The target was a thioredoxin family protein from Actinomycetes: MVQVLVLYFASCPNWPEAGRRVRHALDQVGHPETAVTFVPVETDAEAAALGLRGSPTITVDGEDLFPAVLPPAGLSCRIYPTTSGPAGVPDLPDLIAALRERARR

The starting antibody Fv, numbered sequentially along each chain, was: VH: QVQLVQSGAEVKKPGASVKVSCKASGYTSTWIVIHWVRQAPGQGLEWMGETDDELDQTTYNEKFKGKATMTRDTSTSTAYMELSSLRSEDTAVYYCTIEGVLRAWLAYWGQGTLVTVSS VL: DIVMTQTPLSLSVTPGQPASISCRSSQSFSNPVALLFIEWYLQKPGQSPKLLIYKLSKRASGVPDRFSGSGSGTGFTLKISRVEAEDVGVYYCFQNFTQPPTFGGGTKLEIK

Backbone model:
């Protein structure tokens, strides 16, 4: 896993926490050298072209980290299912599990 | 307005170390990423690395690992770059630069610090 | 590392005439996000570099609309529709997507 991006729309408030959790998860899975890169997305055309499926969208090597339920591309706030209900950011355990699965590829 | 003020020019002998400072002010975001770029005399720009204090993340260009050490002191809003084991080819202007608030680009640049390494 | 190759190395332009500077990356950027990290910088004589164009084609604050950026694949272009005396300096393209971020070698613009 070479590149980890957090695509975001500035008006959605959750991208800073997403970045911190992704950093924490990468450290826990043994990839402290992998940088977390933030990508601001400002227009619907950019969102469509870049695969922002609500903010934040987390990608690893260009693929959405949570592909099982992909909302439409757009400048909206993304909702992630968690064990304690819908949230604006994936839970840390889910991030760790998803990153470990990617590392096996 | 964002300002980056760097420490003054340095003259060093081969084998010495130098620590360049970069004081940042006037920005409205608490999430600051500071980059370092060098320019050898008469030559182009070369990215050296970046620090992101919010993520506790430092990323070096591999070419400068072991040569450069990049740190920050958030209490003084000052970034530092230390160059060790100086050689004549380390003679350059060293710039600090900060990403724009909502855009991840090198929007604000310090005035540069000339480091001259001569015997 | 991604090598960014600029052409020409220098150009001399009569004021009021257009100029075009090319930048080519050594590899195609497979992820379209990479285009958001194509930038142009101008270093005027005796000054620090300043951001001119970001996100491939967007002008930085205070940059006149005679500057435009474009490109796709491996080829990127900065155009100046009418060169003015204040445009003298060295232009650098930059990619900040693939680690390490890399600058082009620079293009020196002079007035005839």
């Amino acid at each position: 896993m070479v590149q980890v991006l957090v695509l975001y729309f500035a008006s959605c408030p959750n991208w800073p926490e997403a970045g911190r959790r992704v950093r924490h998860a990468l450290d826990q899975v043994g990839h402290p050298e992998t940088a977390v890169t933030f990508v601001p997305v400002e227009t619907d055309a950019e969102a469509a072209a870049l695969g922002l499926r609500g903010s934040p969208t987390i990608t690893v090597d260009g693929e959405d980290l949570f592909p099982a339920v992909l909302p439409p591309a757009g400048l909206s706030c993304r909702i992630y299912p968690t064990t304690s209900g819908p949230a604006g950011v994936p839970d840390l355990p889910d991030l760790i599990a998803a990153l470990r699965e990617r590392a096996r590829r | 307005q964002v300002q980056l003020v760097q420490s003054g020019a340095e003259v060093k002998k081969p084998g010495a170390s130098v620590k360049v400072s970069c004081k940042a002010s006037g920005y409205t975001s608490t999430w600051i990423v500071i980059h370092w770029v060098r320019q050898a005399p008469g030559q182009g720009l070369e990215w050296m690395g970046e620090t992101d204090d919010e993520l506790d993340q430092t990323t070096y260009n591999e070419k400068f690992k072991g040569k450069a050490t990049m740190t920050r002191d958030t209490s003084t809003s000052t970034a530092y770059m230390e160059l060790s084991s100086l050689r004549s080819e380390d003679t350059a202007v060293y710039y600090c630069t900060i990403e724009g608030v909502l855009r991840a680009w090198l929007a604000y640049w310090g005035q540069g610090t000339l480091v001259t390494v001569s015997s | 590392d991604i090598v960014m190759t600029q052409t020409p190395l220098s150009l001399s332009v009569t004021p009021g005439q257009p100029a075009s500077i090319s930048c080519r990356s050594s590899q195609s950027f497979s992820n379209p996000v990479a285009l958001l990290f194509i930038e142009w910088y101008l270093q005027k004589p005796g000054q620090s570099p300043k951001l001119l164009i970001y996100k491939l084609s967007k002008r930085a604050s205070g940059v006149p609309d005679r500057f435009s950026g474009s490109g796709s694949g491996t080829g990127f272009t900065l155009k100046i529709s009418r060169v003015e005396a204040e445009d003298v300096g060295v232009y650098y393209c930059f990619q900040n997507f693939t680690q390490p971020p890399t600058f082009g070698g620079g293009t020196k613009l002079e007035i005839k």

Every structure and every effect on binding here came from a prediction model, and none was measured.

The first step was heavy D52F in CDR-H2, where the aspartate had no consistent contact with the target. It ranked better than the start and became the working design. The new ring packed against target Phe38, so filling space beside an exposed aromatic was the likely benefit. Heavy Trp31 also reached target Arg20 and heavy Leu55 reached target Gly19, while light Val33 lost target Leu5 and Val39.

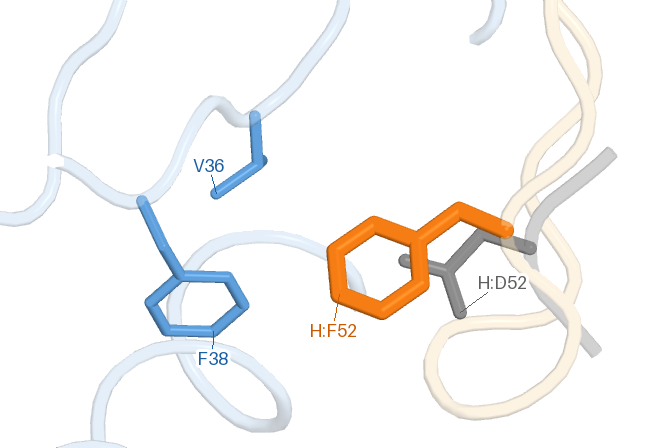
Heavy D52F beside target Val36 and Phe38, with the old side chain gray, the new one orange and the target's residues blue. The close-ups each come from a single predicted structure, whose polar contacts are dashed; the description keeps to bonds found in a majority of the models.

Step two was heavy Q57L. This CDR-H2 glutamine had hydrogen-bonded to target Arg23 and the Val36 backbone, while resting against both residues and Ala35. The variant scored far below the working design, and no reliable pose emerged. Leucine is similar in size but its side chain cannot hydrogen-bond, which suggested that the polar links mattered.

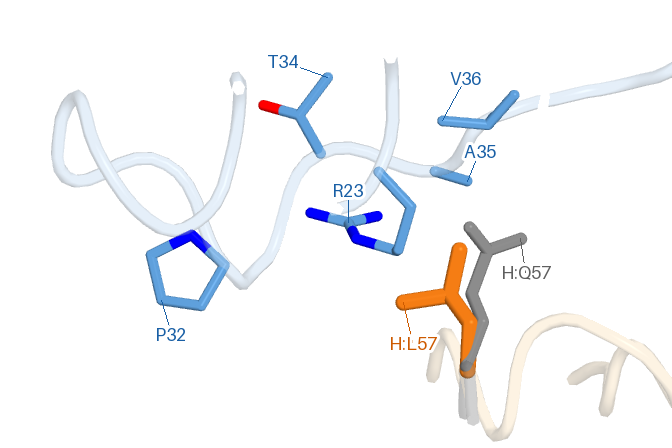
Heavy Q57L, overlaid on the earlier design's pose, with target Arg23, Pro32, Thr34, Ala35 and Val36.

Next, heavy F52W enlarged the ring that lay against target Phe38. This was a predicted loss, so phenylalanine stayed. Tryptophan still met Phe38 and light Val33 regained target Val39, but heavy Leu55 lost target Gly19 and Val36, and light Lys58 lost its salt bridge to target Glu46. The bulkier indole may have displaced its neighbours.

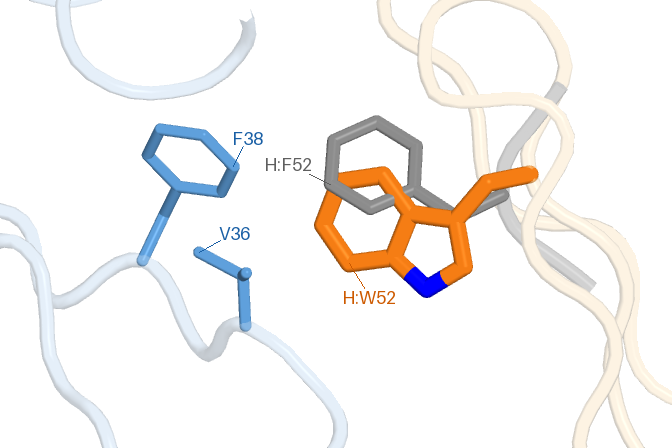
Heavy F52W with target Val36 and Phe38.

Step four combined heavy Q57N/L102I with light F37Y. Heavy Gln57 had held the hydrogen bonds to target Arg23 and Val36, heavy Leu102 had grazed target Pro40 and Glu42, and light Phe37 had covered target Val39. The combination ranked far worse and was dropped. It could not be placed on the target with confidence. Asparagine may have been too short to preserve glutamine's bonds, but none of these mutations was tested alone.

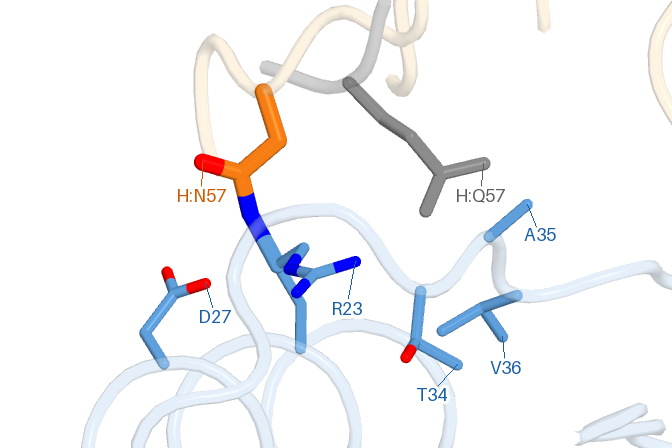
Heavy Q57N with target Arg23, Asp27, Thr34, Ala35 and Val36.

In step five, heavy R103K replaced a CDR-H3 arginine that only brushed target Pro40. The ranking hardly moved, and arginine was retained. Lysine made no lasting contact, as seemed reasonable for a swap that preserved charge at the edge of the interface.

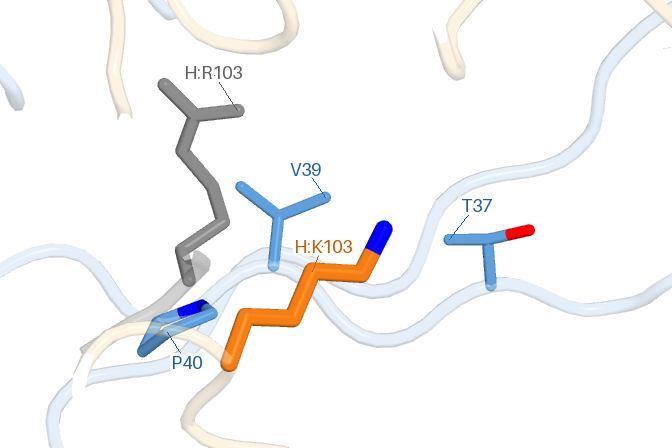
Heavy R103K with target Thr37, Val39 and Pro40.

Step six joined heavy L55G to light N31R/L36I. Heavy Leu55 had nestled among target Gly19, Arg20, Arg23, Val36 and Phe38. Light Asn31 had hydrogen-bonded to the backbone of target Gly62, and light Leu36 had touched target Leu50. A large predicted loss ruled the set out, and its binding geometry was uncertain. Removing a well-packed leucine and loosening its loop with glycine was a plausible cause, though the light mutations could have contributed.

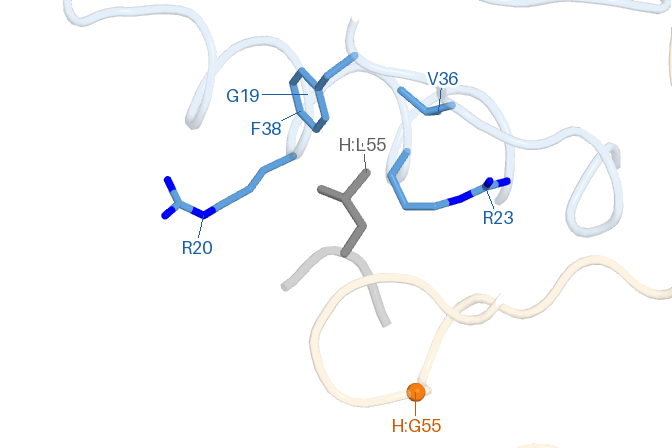
Heavy L55G, overlaid on the earlier design's pose, with target Gly19, Arg20, Arg23, Val36 and Phe38.

Heavy Q57E came seventh, turning the amide that bonded to target Arg23 and Val36 into a carboxylate. It scored far below the working design and gave no trustworthy pose. A negative charge beside arginine looks attractive, but glutamate cannot donate a hydrogen bond to a backbone carbonyl. Taken with the leucine and asparagine variants, this suggested a need for both glutamine's amide and its reach.

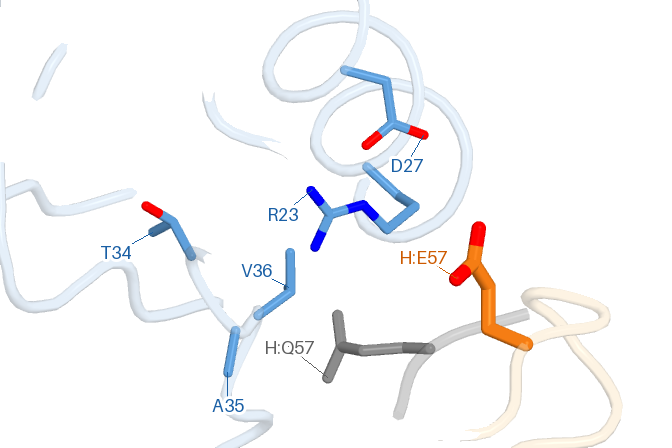
Heavy Q57E with target Arg23, Asp27, Thr34, Ala35 and Val36.

Step eight, heavy E99K, reversed the charge of a CDR-H3 residue with no persistent target contact. It scored above the working design and was carried forward. Lysine made no such contact either, but heavy Leu102 now packed against target Trp15, light Pro32 against target Leu50, and light Val33 against target Leu5. Meanwhile, heavy Trp31 lost target Arg20, heavy Leu55 lost target Arg23, and light Lys58 lost its bridge to target Glu46. The contacts offered no clear explanation, although loop shape or overall charge might have been involved.

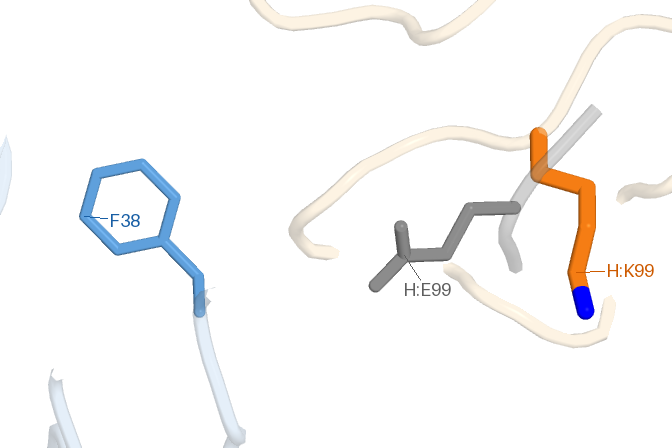
Heavy E99K with target Phe38.

Step nine brought heavy D53P/L102R and light L36F. Heavy Asp53 had not engaged the target, heavy Leu102 had lain against target Tyr8 and Trp15, and light Leu36 against target Leu50. The result was a predicted gain, and all three entered the working design.

Heavy Pro53 made no regular contact, heavy Arg102 kept target Trp15, and light Phe36 spanned target Glu46 and Leu50. Heavy Glu54 formed a salt bridge with target Arg20, heavy Leu55 traded target Gly19 for Arg23, and light Pro32 eased off target Leu50. Proline may have stiffened CDR-H2, and the aromatic ring may have covered the target helix better, but the credit could not be divided.

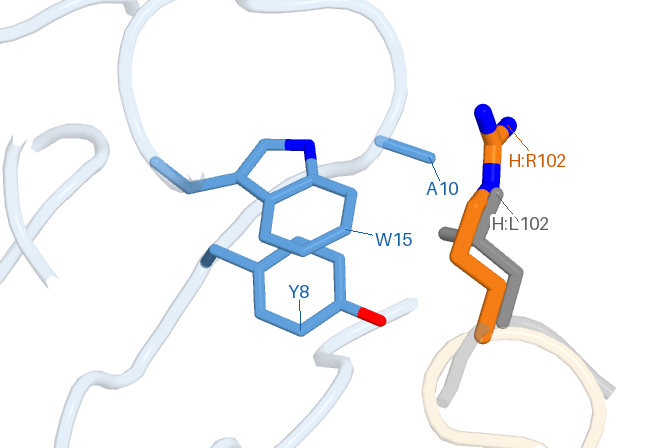
Heavy L102R with target Tyr8, Ala10 and Trp15.

The tenth step, light S30T, altered a CDR-L1 serine that had no stable partner on the target. It scored about level and was not kept. Threonine found no partner either, so its extra methyl probably had nothing to pack against.

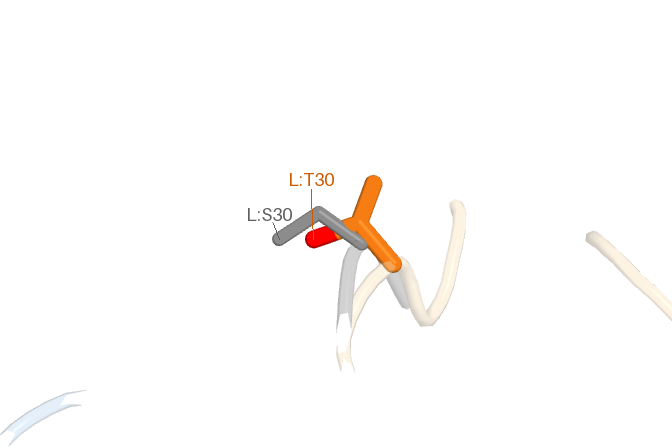
Light S30T, with no target residue near enough to draw.

Step eleven was heavy F52Y with light P32M/F97A. Heavy Phe52 had packed against target Phe38, light Pro32 had skimmed target Ala49 and Leu50, and light Phe97 had held target Gln3 through packing and a backbone hydrogen bond. This variant ranked far worse and was discarded. Heavy Tyr52 still met Phe38, light Met32 rested on Ala49, and light Lys55 gained a hydrogen bond to the target Pro40 backbone. Light Ala97 kept its backbone bond but lost the packing. That missing ring could have been costly, as could the added hydroxyl or the loss of proline's rigidity.

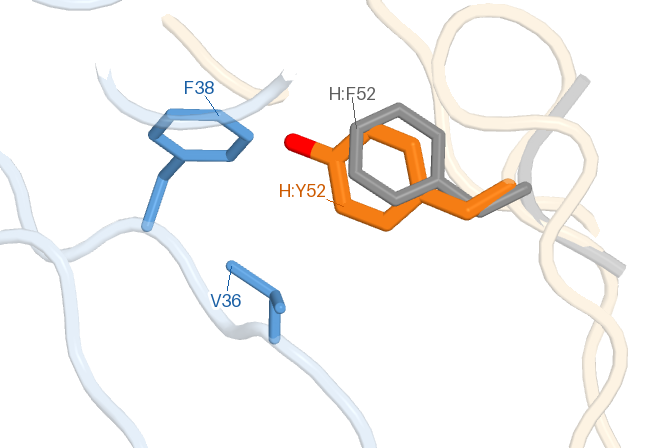
Heavy F52Y with target Val36 and Phe38.

In step twelve, light N31D put a charge on a residue that by then only grazed target Gly62. Predicted binding was essentially unchanged, and asparagine stayed. Aspartate made the same faint contact, apparently too marginal for charge to matter.

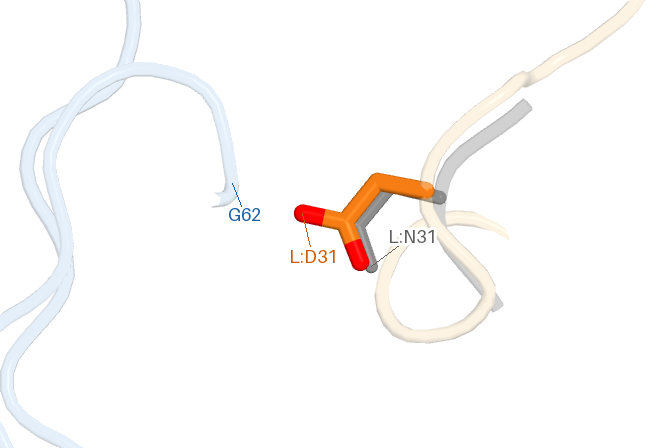
Light N31D with target Gly62.

Light P32S followed, at the proline loosely touching target Ala49 and Leu50. It ranked about the same and was set aside. Serine just brushed Ala49, light Phe36 lost target Glu46, and light Lys55 exchanged its salt bridge with target Glu42 for a bond to the Pro40 backbone. These shifts may have roughly cancelled, and the proline itself appeared dispensable.

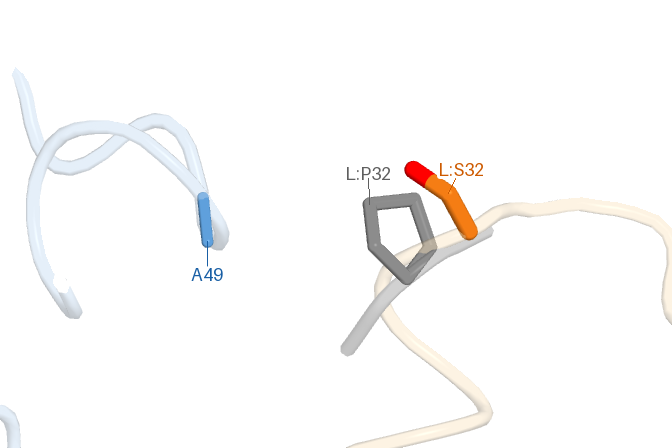
Light P32S with target Ala49.

Step fourteen, light N31Y, put a large ring in place of the asparagine skimming target Gly62. There was no appreciable predicted gain or loss, so the working design stood. Tyrosine settled on no target residue, which again suggested a peripheral position.

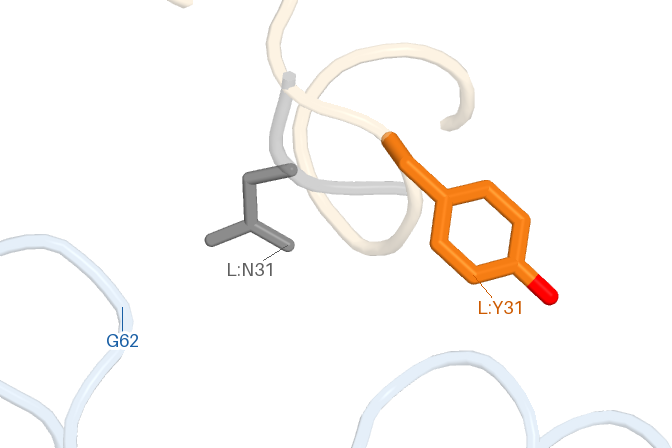
Light N31Y with target Gly62.

Step fifteen was heavy V101R. This CDR-H3 valine had packed against target Phe38 while its backbone hydrogen-bonded to target Tyr8. The mutation scored below the working design and was not adopted. Arginine preserved the backbone bond but lay against target Trp15 instead, and light Lys55 gained a bond to the target Pro40 backbone. Losing compact hydrophobic packing on Phe38 probably outweighed those additions.

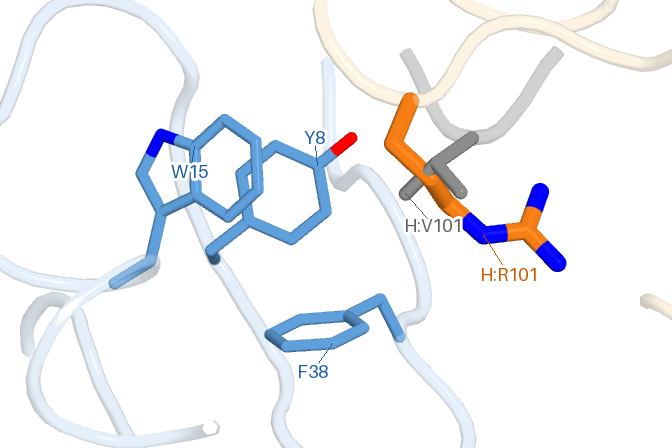
Heavy V101R with target Tyr8, Trp15 and Phe38.

The best design was therefore the one from step nine, carrying heavy D52F/D53P/E99K/L102R and light L36F. It ranked far better than the start and had a confidently predicted interface: VH: QVQLVQSGAEVKKPGASVKVSCKASGYTSTWIVIHWVRQAPGQGLEWMGETFPELDQTTYNEKFKGKATMTRDTSTSTAYMELSSLRSEDTAVYYCTIKGVRRAWLAYWGQGTLVTVSS VL: DIVMTQTPLSLSVTPGQPASISCRSSQSFSNPVALFFIEWYLQKPGQSPKLLIYKLSKRASGVPDRFSGSGSGTGFTLKISRVEAEDVGVYYCFQNFTQPPTFGGGTKLEIK

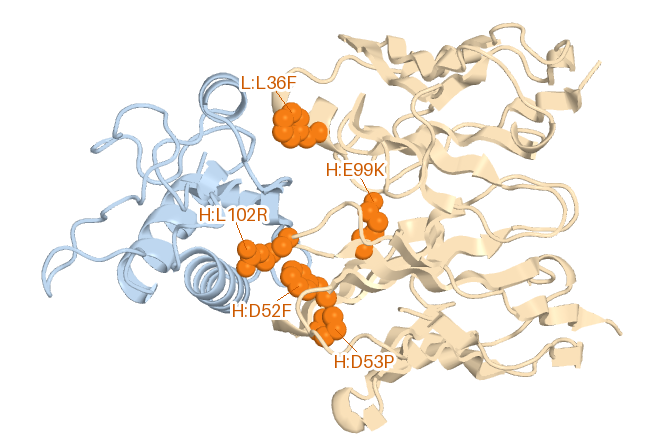
The whole final complex, with the target pale blue, the binder pale orange and side chains that differ from the start as orange spheres.

Overall, the predictions favored hydrophobic cover around target Phe38, supplied by heavy Trp31, Phe52, Leu55 and Val101. Beside that patch, they favored glutamine at heavy 57 for its bonds to target Arg23 and Val36, while heavy Glu54 paired with target Arg20. Lysine at heavy 99 helped without direct contact, and heavy Pro53, heavy Arg102 and light Phe36 were supported only as a group. On the light chain, hydrophobic Val33, Phe36 and Phe37 covered target Leu5, Thr37, Val39 and Leu50. Light Lys55 supplied a positive charge for target Glu42 and Glu46, and light Phe97 lay against target Gln3.

The single mutations at light 30 to 32 and heavy 103 made little difference. The predictions disfavored tryptophan at heavy 52, arginine at heavy 101 and especially leucine or glutamate at heavy 57. On the less direct evidence of combined mutations, they also argued against stripping the side chains from heavy Leu55 or light Phe97.